# Side-chain substitutions in a minibinder against an ArsR family regulator

The starting design was a helical minibinder of 93 residues, modelled with its first and third helices against an ArsR family transcriptional regulator from Anaerolineae. All structures and binding effects reported here were computed, and none were measured.

Target sequence: MPSQPFPAMWVRAALVAQALAHPMRLALLEAIGDQGAYVMDLVQALARPQPHISRQLAVLREAGLVTTERRGTYIHYRLAEGVPELLAALGGVAEALPPQVGSGPEGPEAGPPRRW

Starting binder sequence: DRLLRLASGIVLYQYKALARQVRFYIRIYRRRGNREAERILRRLLREVERALRELERAIRSGSMDEEALRYFARIYERLRRRYRRFRRRFRRQ

Backbone model:
């Protein structure tokens, strides 16, 4: 039988990490939250074009991080099992790290703590 | 200690995330003209932000011990429960 160079779980984990490696996708996961969200609410609240939001949601869905349910003419997104805990751990690590200076994706020292 | 620092970061994230989620729905219900929902959420936001400011102060001053962490986590769970109750009540309104 052919052998894999890495355990299958690490191959799957790498795909998950790749899907998480974008601030917009992290913001979408948080906005969906443990209560779910309709796609139109995500579009309205993030103030981004719907095709862009849909592309980012597709990335998350393909990685298995979100699921969908059609409710009439509306599409409702929910986080997959374990994703709320994953997001909290990732956010917790990010909050505990020293601020990056000058070159991070969020820029230099942050201003007021509110951003949306 | 390393574990205390990580746990503090998780609680800090939780408060910030809840505040962002509440603001998310404030914008939605304001646009929908649902003044009752908006009022409830703004009241909740004030409490979340008050607790967040206290938490941030404790972290900056190095005052986060295990008891402080438990205190802030308990408040977070109460605020989160209120948010969940709101979401159930105003589902599709």
């Amino acid at each position: 039988m052919p052998s894999q160079p890495f355990p299958a779980m690490w191959v799957r984990a790498a795909l998950v990490a790749q899907a998480l490696a974008h601030p917009m996708r992290l913001a979408l996961l948080e906005a969906i939250g443990d209560q779910g969200a309709y796609v139109m609410d995500l579009v309205q609240a993030l103030a981004r074009p719907q095709p862009h939001i849909s592309r980012q949601l597709a990335v998350l869905r393909e990685a298995g991080l979100v699921t969908t349910e059609r409710r009439g003419t509306y599409i409702h997104y929910r986080l997959a099992e374990g994703v709320p805990e994953l997001l909290a751990a990732l956010g917790g690590v990010a909050e505990a790290l020293p601020p990056q200076v000058g070159s991070g994706p969020e820029g230099p020292e942050a201003g007021p703590p509110r951003r949306w | 200690d390393r574990l205390l620092r990580l746990a503090s970061g998780i609680v800090l994230y939780q408060y910030k995330a809840l505040a962002r989620q509440v603001r998310f729905y404030i914008r939605i219900y304001r646009r929908r003209g649902n003044r009752e929902a908006e009022r409830i959420l703004r009241r909740l936001l004030r409490e979340v932000e008050r607790a967040l400011r206290e938490l941030e102060r404790a972290i900056r001053s190095g005052s986060m011990d295990e008891e402080a962490l438990r205190y802030f986590a308990r408040i977070y769970e109460r605020l989160r429960r209120r948010y969940r109750r709101f979401r159930r009540r105003f589902r599709r309104q």

Binder helix 1 supplied most of the interface. Its early turns lay along the target helix spanning L87 to A96, its middle met target E30 and A31, and its later turns reached target D41 to A45. Arginines on binder helix 3 faced the target loop around D34 and Q35.

## Step 1: R27I

Binder R27, on helix 1, formed a hydrogen bond to the backbone of target A45. R27I was predicted to outperform the starting design and became the running best. The isoleucine only grazed A45, so the hydrogen bond appeared dispensable, but the contacts did not explain the gain.

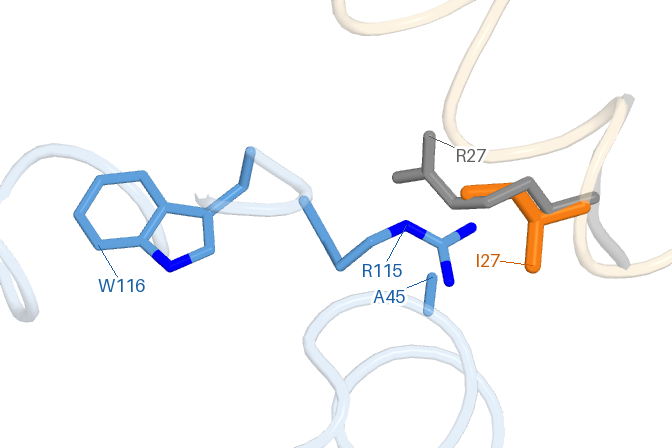
R27I near target A45, R115 and W116, with the old side chain in gray, the new one in orange and target residues in blue. Throughout, dashed lines are the polar contacts of just the one model drawn; some don't hold up in repeat predictions, and the text doesn't count them.

## Step 2: R84Y

On binder helix 3, R84 made a salt bridge with target D34 and rested against Q35. R84Y had no clear effect on predicted binding and was not kept. The tyrosine lay against both residues and hydrogen-bonded to D34, while binder R80 lost its own salt bridge to D34. A neutral polar group apparently sufficed here.

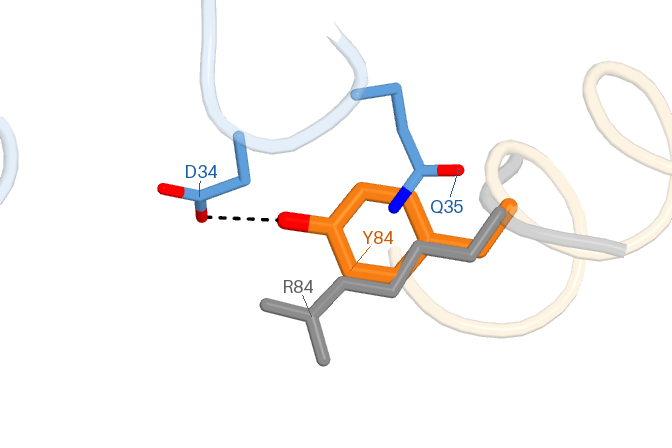
R84Y beside target D34 and Q35.

## Step 3: F24L

Binder F24, on helix 1, sat against target A31, D41, L42 and A45. Adding F24L was expected to tighten binding, and it was carried forward. Leucine retained A31 and A45, and binder R20 settled against target E30. The smaller hydrophobic side chain may have let the helix seat more closely.

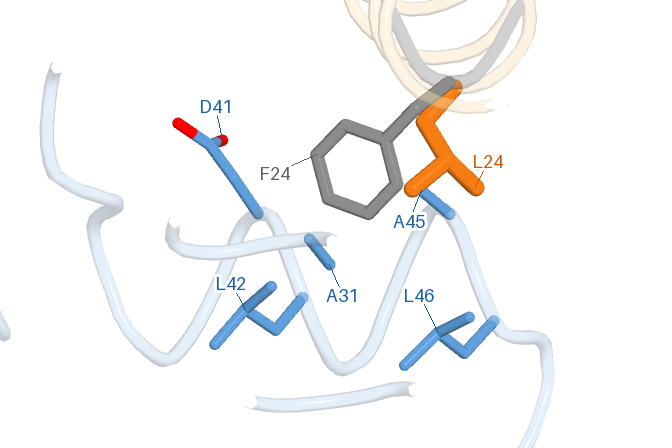
F24L among target A31, D41, L42, A45 and L46.

## Step 4: L6F

Near the start of helix 1, binder L6 brushed target A96. L6F matched the running best in the prediction and was set aside. The ring only skimmed target V93, and binder I10 lost contact with target G92. The position seemed too peripheral for extra bulk to help.

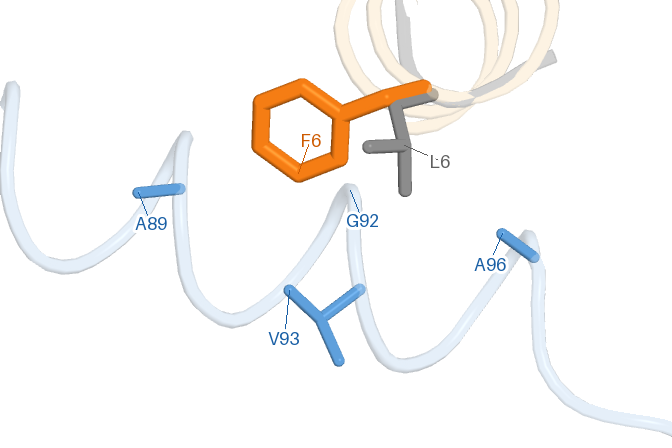
L6F near target A89, G92, V93 and A96.

## Step 5: I28H

Binder I28, late in helix 1, lay against target D41 and A45. I28H was a large loss for predicted binding and was discarded. Histidine hydrogen-bonded to target Q44 but gave up the isoleucine's packing. The salt bridge from binder R32 to D41 also disappeared, as did the I10 contact with G92. The new bond probably could not make up for the lost nonpolar fit and charge pair.

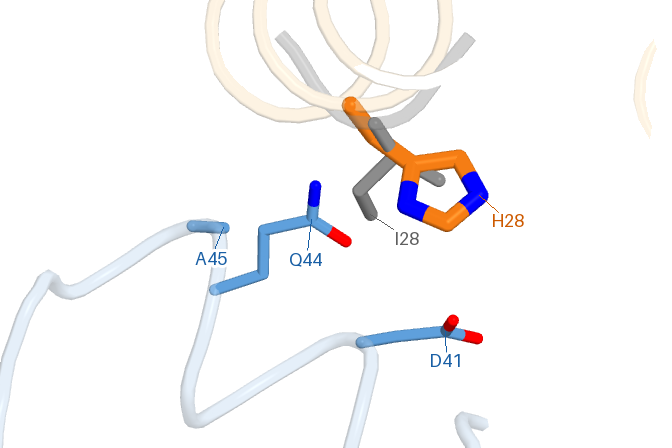
I28H beside target D41, Q44 and A45.

## Step 6: R88Y

Binder R88, on helix 3, made only glancing contact with target Q35. With R88Y, binding was expected to be about the same, and the substitution was not kept. The tyrosine found no lasting partner, suggesting that this position contributed little.

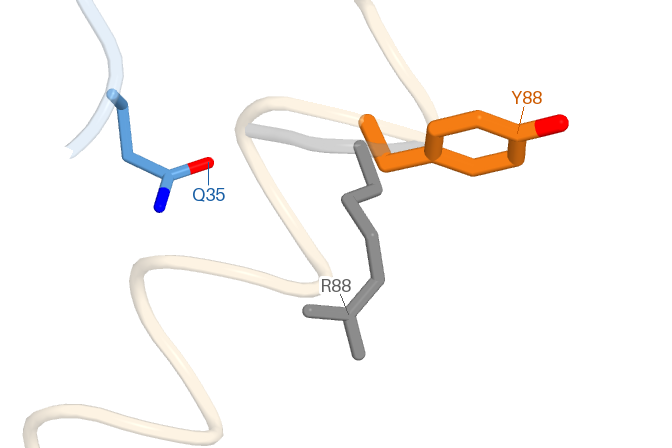
R88Y near target Q35.

## Step 7: L24H

Binder L24, introduced in step 3, covered target A31 and A45. L24H was predicted to fall far below the running best, so leucine stayed. The variant could not be placed on the target with confidence, leaving its contacts unknown. A polar ring was probably ill-suited to a patch that had accepted both phenylalanine and leucine.

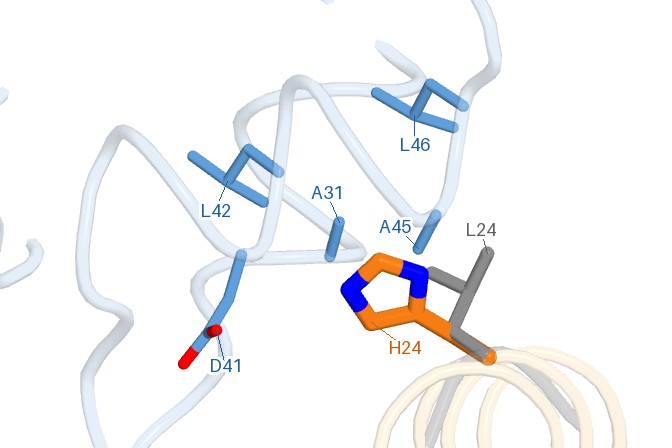
L24H laid onto the earlier design's pose, with target A31, D41, L42, A45 and L46.

## Step 8: R31N

Toward the end of helix 1, binder R31 lightly touched target Q44. R31N made no appreciable difference to modelled binding and was not adopted. Asparagine rested against Q44, so a long, charged side chain did not seem necessary.

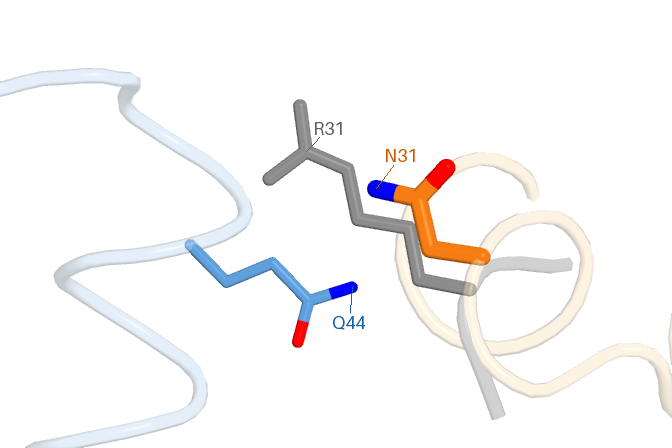
R31N beside target Q44.

## Step 9: Y25H

Binder Y25, on helix 1, skimmed target loop residues G36 and A37. Y25H was expected to weaken binding and was dropped. Histidine held no persistent target contact, and binder R84 came away from target Q35. Despite its light contact, the larger tyrosine may have helped position the binder against this loop.

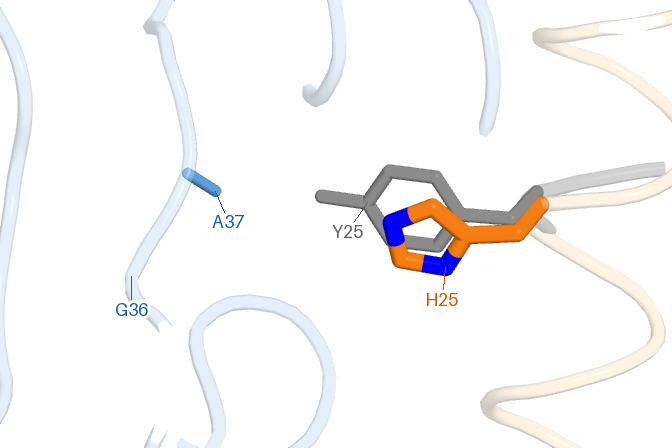
Y25H near target G36 and A37.

## Step 10: A17Q

In the middle of helix 1, binder A17 sat against target E30. A17Q badly underperformed the running best in the prediction and was rejected. Glutamine still met E30, and binder Q21 gained a hydrogen bond to the backbone of target A31, so the contacts alone did not account for the loss. The longer side chain may have crowded a space suited to a methyl group.

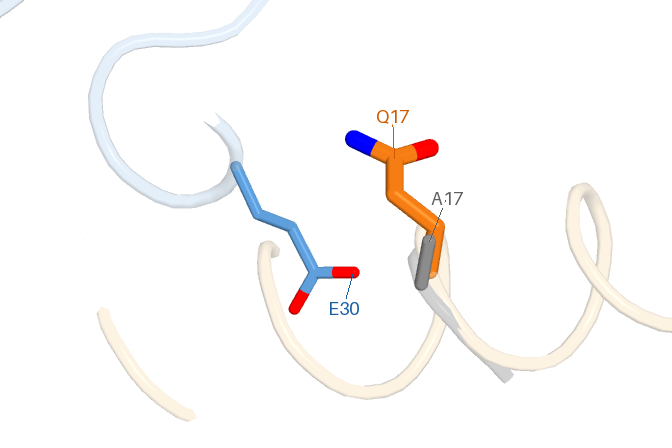
A17Q against target E30.

## Step 11: R31S

Binder R31 still had only marginal contact with target Q44. R31S was neutral for predicted binding, and arginine was retained. Serine hydrogen-bonded to Q44 without evident benefit. Together with R31N, this suggested a tolerant site at the rim of the interface.

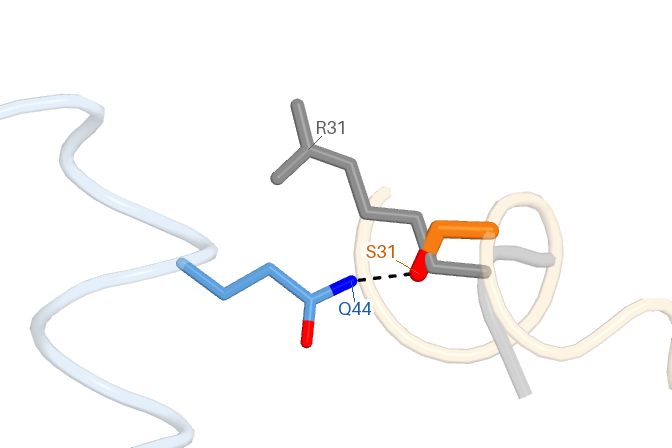
R31S beside target Q44.

## Step 12: G9F

Binder G9, early in helix 1, was only just in reach of target G92, E95 and A96. Adding G9F was predicted to strengthen binding, and it joined R27I and F24L in the running best. The ring lay against those same residues, while binder I10 shifted from G92 to A89. Phenylalanine probably filled space left open by the target's small glycine and alanine, and replacing the binder's glycine may also have steadied its helix.

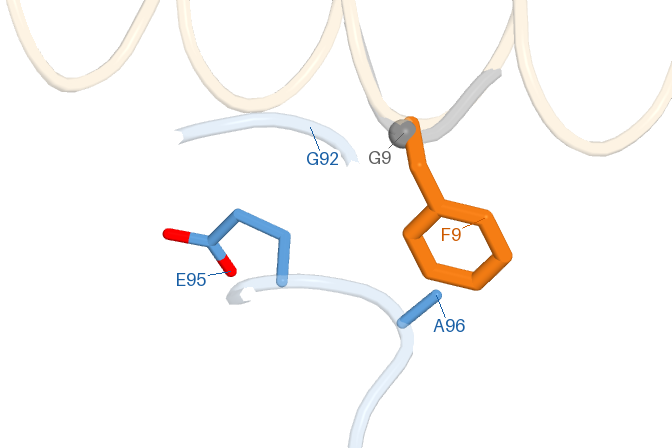
G9F against target G92, E95 and A96.

## Step 13: R84N

In the updated running best, binder R84 leaned on target Q35 without a salt bridge to D34. R84N was computed to be level with that design and was not kept. Asparagine preserved the Q35 contact, again suggesting that the charge was optional.

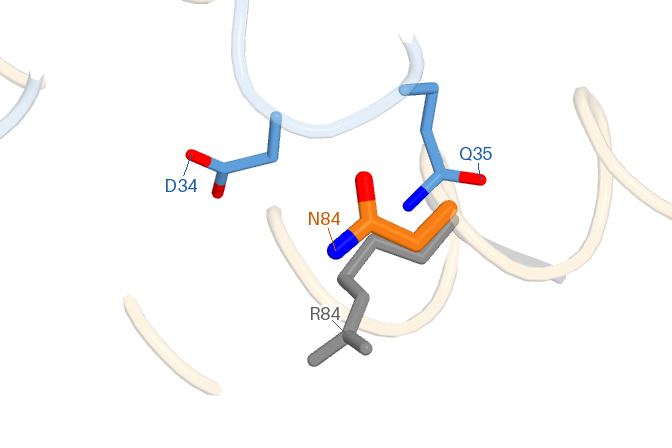
R84N near target D34 and Q35.

## Step 14: L6Y

Binder L6 now grazed target V93. L6Y was neither a gain nor a loss for predicted binding and was set aside. Tyrosine made only faint contact with target A89 and V93, and farther away binder R84 regained its salt bridge with D34. Like phenylalanine, this ring apparently found little surface to cover.

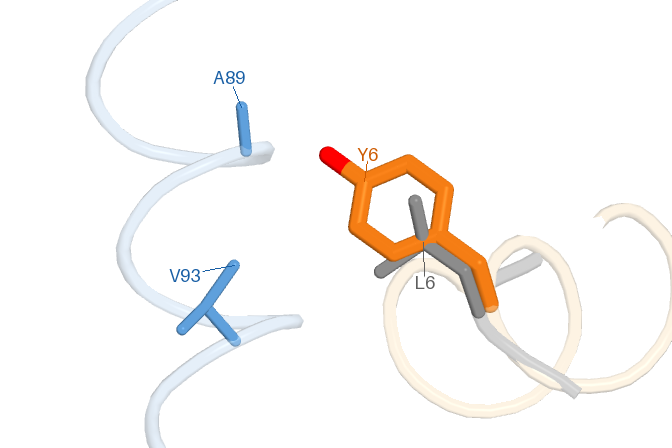
L6Y near target A89 and V93.

## Step 15: R87F

Binder R87, on helix 3, lay along target Q35 and hydrogen-bonded to the backbone of G36. With R87F, binding was expected to be weaker, so arginine stayed. Phenylalanine kept the Q35 contact but could not donate the hydrogen bond, the likely cause of the loss. Binder Y83 gained a hydrogen bond to Q35, and R84 traded Q35 for a salt bridge with D34, but these changes did not compensate.

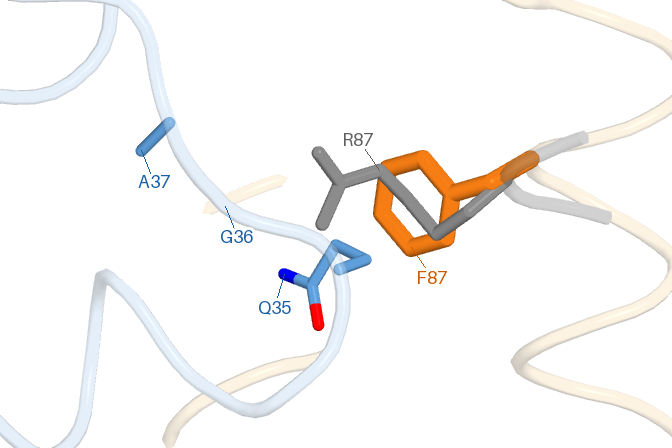
R87F beside target Q35, G36 and A37.

## Step 16: R84L

Binder R84 continued to rest against target Q35. R84L was predicted to underperform the running best and was discarded. Leucine also touched Q35, so the contacts offered no direct explanation. Because arginine, tyrosine and asparagine can all hydrogen-bond, a wholly nonpolar side chain may have been a poor match for this polar loop.

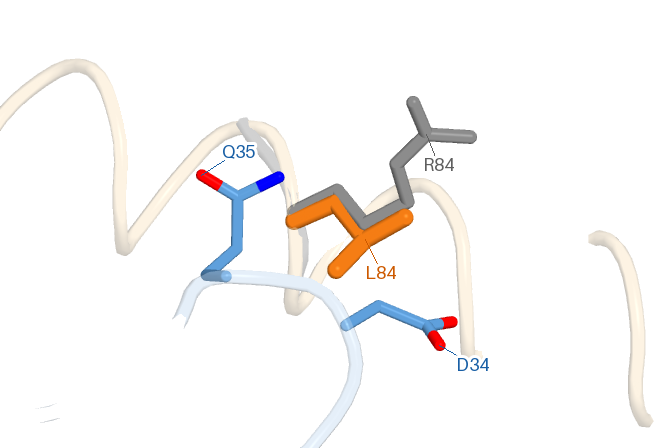
R84L near target D34 and Q35.

## Step 17: Y13F

Binder Y13, on helix 1, nestled against target L87, A88 and G91 and hydrogen-bonded to E30. Y13F was a large loss for modelled binding and was rejected. Phenylalanine kept the packing but lacked the hydroxyl, which pointed to the bond with E30 as a key anchor.

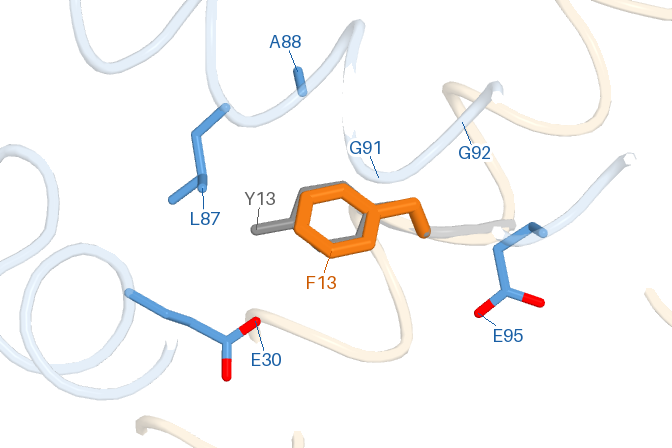
Y13F among target E30, L87, A88, G91, G92 and E95.

## Final design: G9F/F24L/R27I

The best design overall carried G9F/F24L/R27I, all on helix 1. It was predicted to bind far better than the starting design, and its interface was modelled with confidence.

Final binder sequence: DRLLRLASFIVLYQYKALARQVRLYIIIYRRRGNREAERILRRLLREVERALRELERAIRSGSMDEEALRYFARIYERLRRRYRRFRRRFRRQ

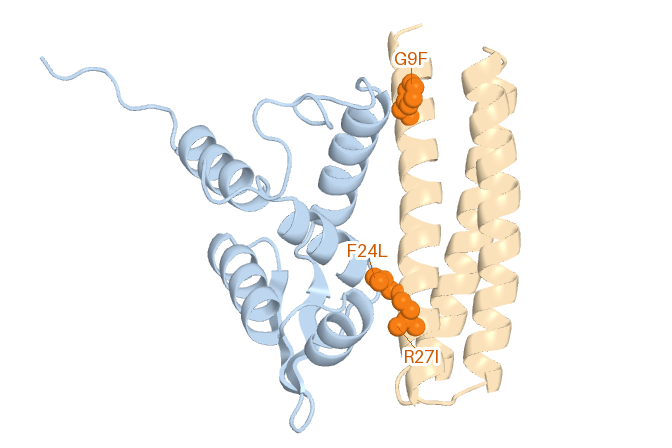
The final complex, with the target in pale blue, the binder in pale orange and the side chains that differ from the start as orange spheres.

## What the predictions favored

The predictions favored a binder whose first helix carried the interface: a large hydrophobic ring at position 9 over target G92, E95 and A96, tyrosine at 13 to reach E30, and a small residue at 17. Aliphatic side chains suited positions 24 and 28, against the target surface around A31 and A45, and isoleucine was preferred to arginine at 27. Binder K16, R20 and R32 paired with target E95, E30 and D41, respectively, but were never substituted.

At the target loop from D34 to A37, the predictions favored tyrosine at binder position 25, a hydrogen-bond donor such as arginine at 87, and a side chain with a polar group at 84. Positions 6, 31 and 88 tolerated the substitutions tried but gained nothing from them.

The changes to avoid most, by prediction, were histidine at binder position 24 or 28, glutamine at 17 and removal of the Y13 hydroxyl. Histidine at 25, leucine at 84 and phenylalanine at 87 carried smaller but clear predicted costs.